Changes to a nanobody against a Lachnospiraceae resolvase domain

The target is the N-terminal domain of a resolvase from Lachnospiraceae.

Target sequence: MENQKHQYTALYERTNHMSGPYELNGILTQKELLTEYAKSHNFSEIKHYSDEGVSGTKFDRPTLNELLREAEAGNISTVIVKDVSRIGREMVAVLHIVAELKKNNVRVITVAEGLDTCSEAWKGVL

Starting nanobody, numbered sequentially rather than by an antibody scheme: QVQLVESGGGLVQPGGRLRLSCAASGFTFPPALMQWYRQSPGTERELVAAILVVVGITDYGDSVKGRFTISRDNAKTTVYLEMNSLKPEDTATYYCSAYYRGRTYWGRGTQVTVSS

All structures and binding effects here are computed estimates that still await experimental confirmation.

The first mutant changes A to L at position 32, in the binder's CDR1. The model predicts greatly impaired binding. A32 rests against L95 on a target helix, whereas with leucine the binder finds no reliable placement. The site probably lacks room for a larger side chain.

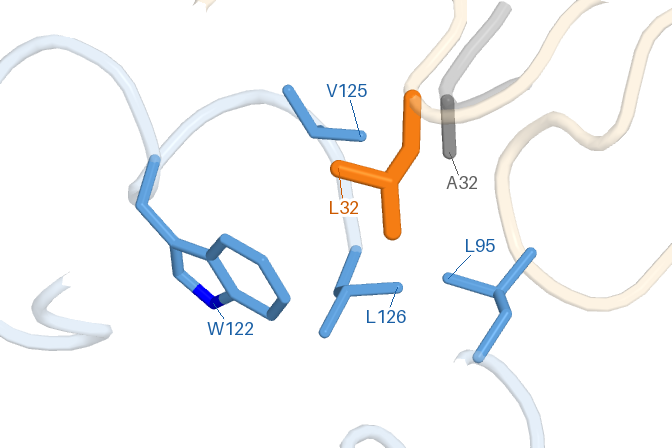
A to L at position 32 near target L95, W122, V125 and L126, with the old side chain gray, the new one orange and the target's residues blue. Each close-up shows one of several predicted models, with close polar atoms joined by dashes; the description keeps to bonds found in a majority of the models.

Next door in CDR1, a mutant changes L to F at position 33. It is predicted to fall far short of the best design so far, still the starting sequence. L33 nestles against the target's M91, V92 and L95, and phenylalanine leaves the complex without a dependable structure. Both side chains are hydrophobic, so the rigid ring may be the wrong shape for this patch.

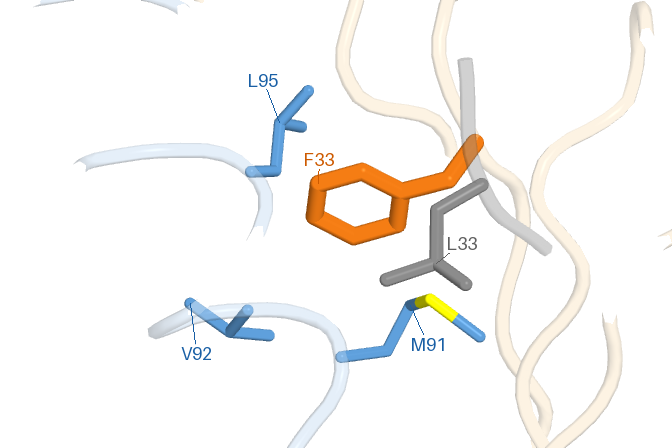
L to F at position 33, with target M91, V92 and L95.

With F to Y at position 29 in CDR1 and D to M at position 59 in CDR2, the binder is expected to hold on about as tightly as the best design so far. F29 touches target G124, while Y29 has no consistent partner. D59 only grazes target R89 and M91, while M59 lies against V84, S85, R89, E90 and M91. Elsewhere, binder V55 replaces V54 against target A121, I57 reaches L115, and Y99 loses its packing with H96. Gains and losses may cancel, and neither change is kept.

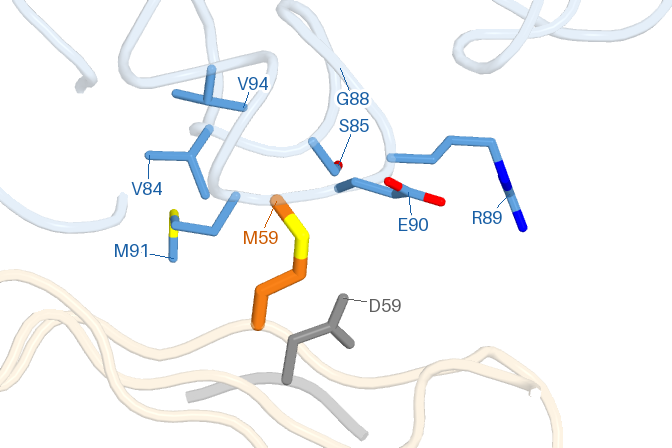
D to M at position 59, with target V84, S85, R89, E90 and M91.

The next mutant changes A to M at position 32. Its computed binding is much weaker than that of the best design so far. Alanine's contact with target L95 again gives way to an unresolved complex. Methionine is unbranched and more flexible than leucine, which points to size as the likely problem.

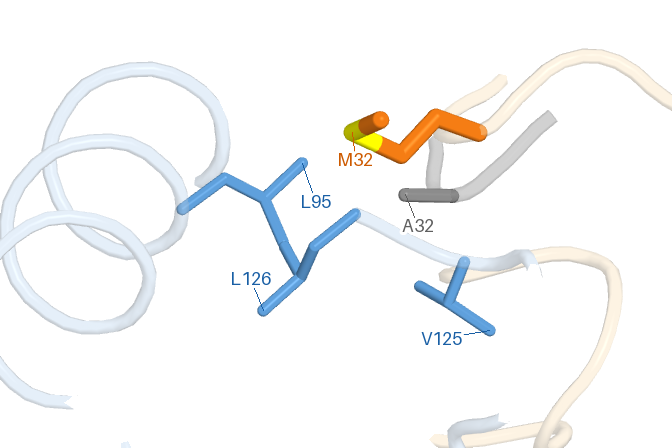
A to M at position 32, with target L95, V125 and L126.

Changing L to H at position 52, in CDR2, is predicted to strongly disfavor complex formation. L52 leans on the target's M91 and L95, and the histidine mutant has no convincing binding mode. A polar ring is probably costly to bury against these greasy side chains.

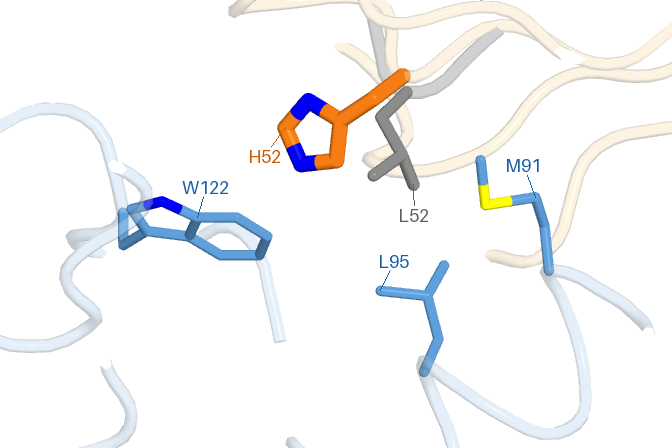
L to H at position 52, overlaid on the earlier design's pose, with target M91, L95 and W122.

For I to T at position 57, also in CDR2, the model predicts improved binding. Both residues touch target E113, and binder L52 now also reaches target V84. Threonine keeps the branched shape but is smaller and more polar, which may suit an acidic neighbor and let the loop settle closer. The change is carried forward.

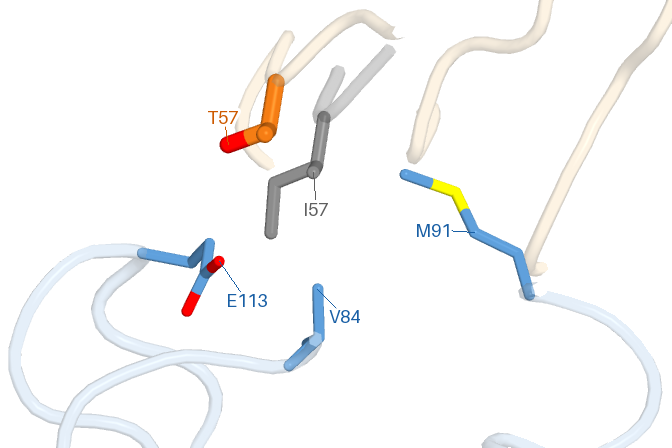
I to T at position 57, with target V84, M91 and E113.

The mutant with F to W at position 29 is predicted to outperform the best design so far. W29 gives up phenylalanine's contact with target G124 and makes no lasting one of its own. Instead, binder A32 moves from target L95 to V125, and in CDR3, Y100 meets V125 while R101 forms a backbone-to-backbone hydrogen bond with it. Binder V54 loses V125, and Y99 loses its hydrogen bond to target H96. The benefit seems indirect, perhaps through loop positioning, since the earlier Y29 mutant also gives up G124 and shows no gain. W29 joins T57 in the best design so far.

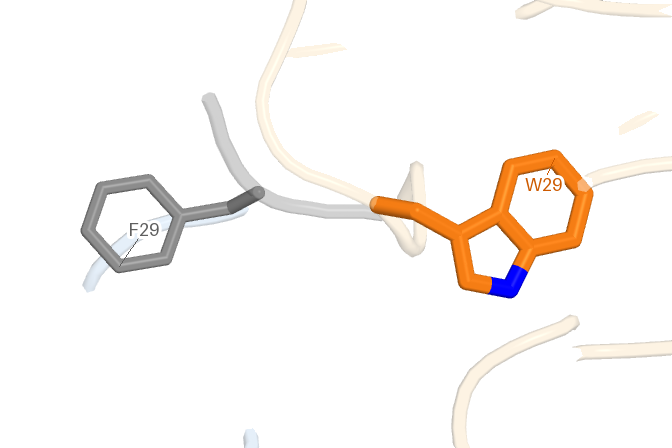
F to W at position 29, with the old binder overlaid on the new pose and no target residue close enough to draw.

After L to F at position 33, now on this updated background, the binder is expected to hold on far more loosely than the best design so far. Leucine still covers target M91, V92 and L95, and phenylalanine again yields no trustworthy arrangement. The repeat suggests that the poor fit is local to this site.

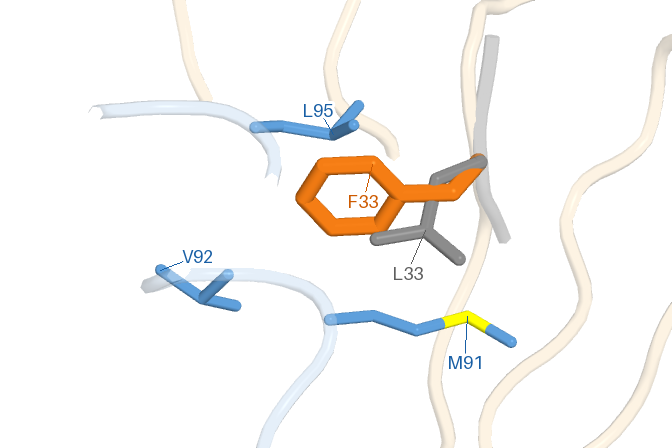
L to F at position 33 in the updated binder, with target M91, V92 and L95.

Another mutant changes T to P at position 104, in CDR3. Its computed binding is much weaker than that of the best design so far. T104 merely brushes target V92, and P104 makes no regular contact. Further away, binder A32, Y100 and R101 lose their packing or backbone bond with target V125, although V54 regains V125 and Y99 regains its hydrogen bond to H96. Proline restricts the backbone and lacks an amide hydrogen, so it may distort CDR3.

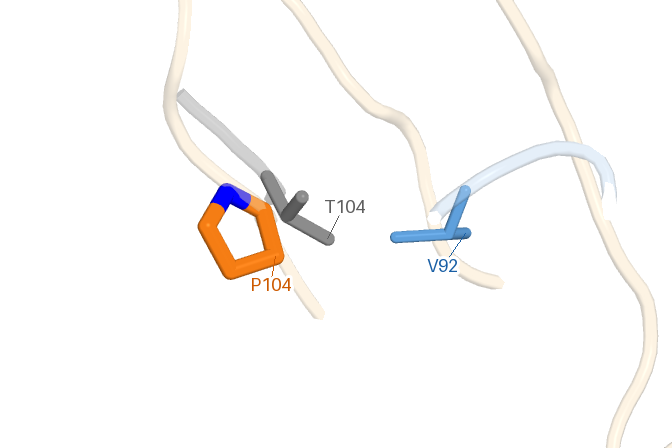
T to P at position 104, with target V92.

Changing Y to R at position 99, in CDR3, is predicted to strongly disfavor complex formation. Y99 lies across target L95 and H96, while R99 touches and hydrogen-bonds to H96 but leaves L95. Binder A32 and L52 pick up L95 and V54 picks up V125, but A32, Y100 and R101 no longer press against V125. The new hydrogen bond apparently cannot replace the broad aromatic surface.

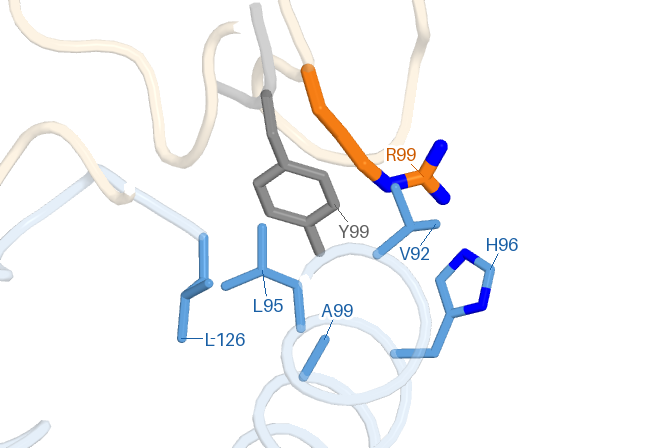
Y to R at position 99, with target V92, L95, H96, A99 and L126.

For V to M at position 54 in CDR2 together with Y to R at position 100 in CDR3, the model predicts improved binding. M54 keeps valine's contacts with target A121 and W122 and extends to V125. R100 trades tyrosine's contact with V125 for a hydrogen bond to the backbone of target G124. Binder L47, in the framework, gains target E90, and V55 gains E113, while T57 leaves E113 and G102 loses a backbone bond with L126. The longer hydrophobic side chain and the new hydrogen bond are both plausible contributors, but neither change is tested alone. Both are carried forward.

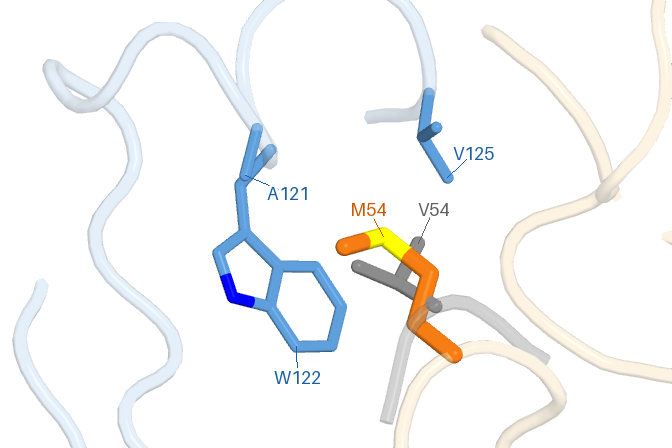
V to M at position 54, with target A121, W122 and V125.

A CDR2 mutant combines I to P at position 51 with T to F at position 58. It is predicted to fall far short of the best design so far. Both original residues only skim target M91, and the mutant cannot be placed with any certainty. Those faint contacts explain little. Proline may disrupt the strand leading to binder L52, or phenylalanine may crowd its surroundings.

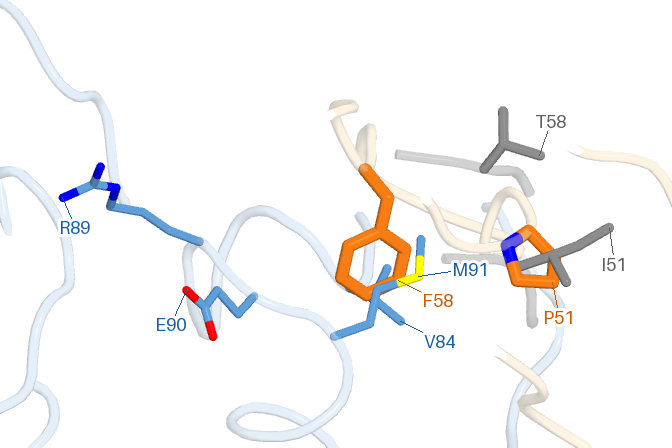
I to P at position 51 and T to F at position 58, overlaid on the earlier design's pose, with target V84, R89, E90 and M91.

After A to Y at position 32 and Y to S at position 99, the binder is expected to hold on far more loosely than the best design so far. A32 touches target V125 and Y99 covers L95 and H96, but no well-defined complex survives the two changes. Added bulk at 32 and a missing ring at 99 both echo earlier losses, and either could be responsible.

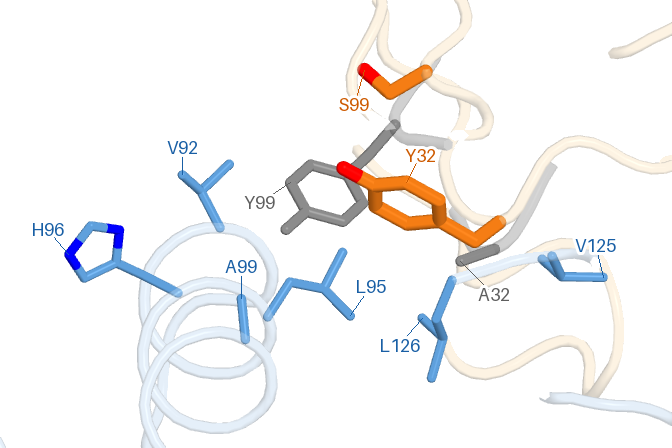
A to Y at position 32 and Y to S at position 99, with target V92, L95, H96, A99, V125 and L126.

The next mutant changes M to Q at position 54. Its computed binding is much weaker than that of the best design so far. Q54 still touches target A121 and W122 and adds a hydrogen bond to the A121 backbone, but it loses methionine's contact with V125. Binder L47 also leaves target E90. The two side chains are similar in length, so this site probably prefers nonpolar surface to a polar amide.

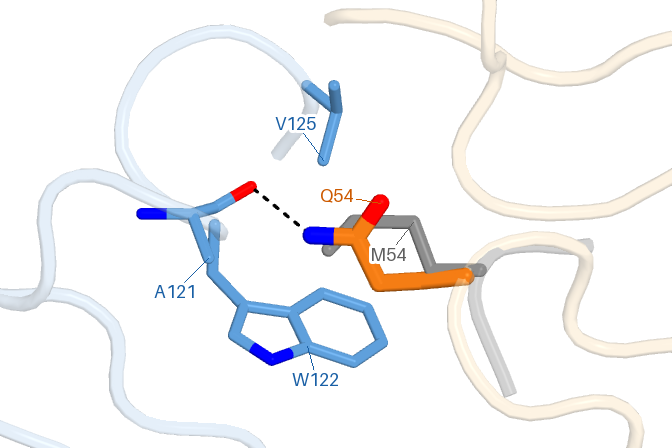
M to Q at position 54, with target A121, W122 and V125.

Changing P to N at position 31 in CDR1 and R to M at position 101 in CDR3 is predicted to strongly disfavor complex formation. P31 lightly touches target V125, and R101 lies along G124, V125 and L126 with its backbone bond to V125. The mutant docks differently, with N31 just reaching target H96, E100 and K103, and M101 contacting E72 and E100 and making a backbone hydrogen bond to E100. Leaving the target's C-terminal end probably costs more than these contacts return, though the two changes cannot be separated.

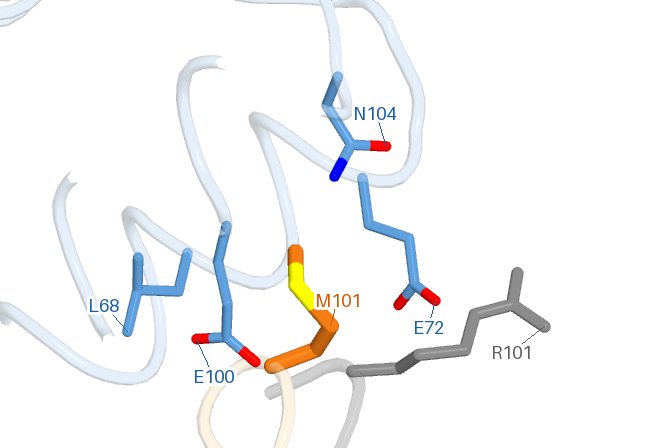
R to M at position 101, with the old binder overlaid on the new pose and target L68, E72, E100 and N104.

For P to W at position 31, the model predicts greatly impaired binding. Proline's slight contact with target V125 is replaced by a complex with no settled geometry. Both mutants that remove this proline fare poorly, so it may help shape CDR1, and tryptophan's bulk may add to the problem.

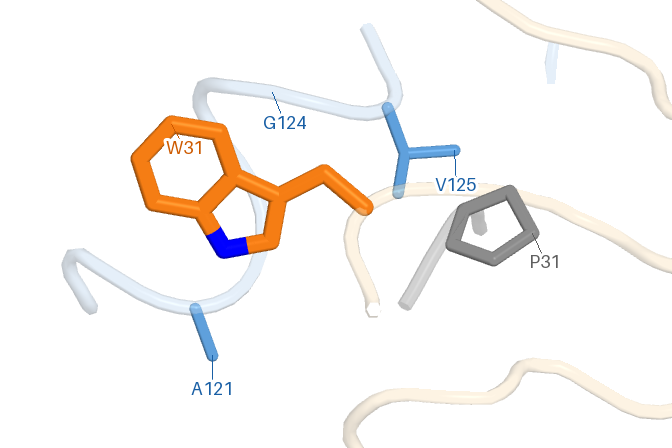
P to W at position 31, with target A121, G124 and V125.

The best design overall carries F to W at position 29, V to M at position 54, I to T at position 57 and Y to R at position 100. It is predicted to bind far better than the starting nanobody, and its interface is modelled with confidence.

Final sequence: QVQLVESGGGLVQPGGRLRLSCAASGFTWPPALMQWYRQSPGTERELVAAILVMVGTTDYGDSVKGRFTISRDNAKTTVYLEMNSLKPEDTATYYCSAYRRGRTYWGRGTQVTVSS

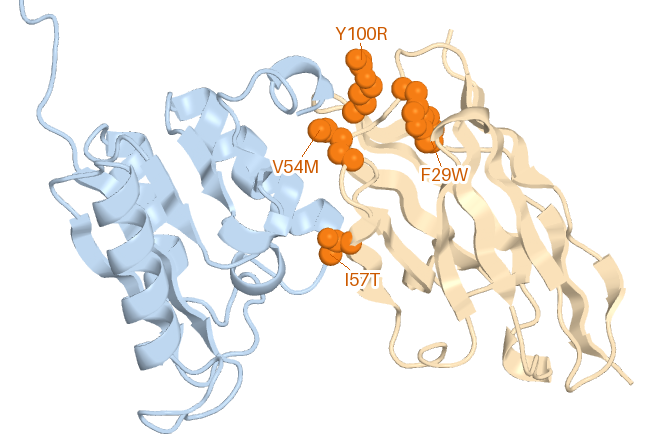
The whole final complex, with the target pale blue, the binder pale orange and the side chains that differ from the start shown as orange spheres.

The predictions favor a binder that covers two largely hydrophobic parts of this target. On the helix bearing M91, V92, L95 and H96, they favor aliphatic leucines at binder positions 33 and 52 and an aromatic tyrosine at 99, with Q35, L47 and T57 adding contacts on or beside it. Along the target's C-terminal stretch from A121 to L126, they favor a small alanine at binder position 32, a nonpolar methionine at 54, and a CDR3 that hydrogen-bonds to the target backbone, as R100 and R101 do. Tryptophan at 29 appears to help indirectly, and a small polar threonine is preferred to isoleucine at 57.

The predictions argue against added bulk at binder positions 31 to 33, polar replacements at 52 and 54, loss of the ring at 99, and proline at 104. At 54 and 99, a new hydrogen bond is not expected to make up for lost hydrophobic packing.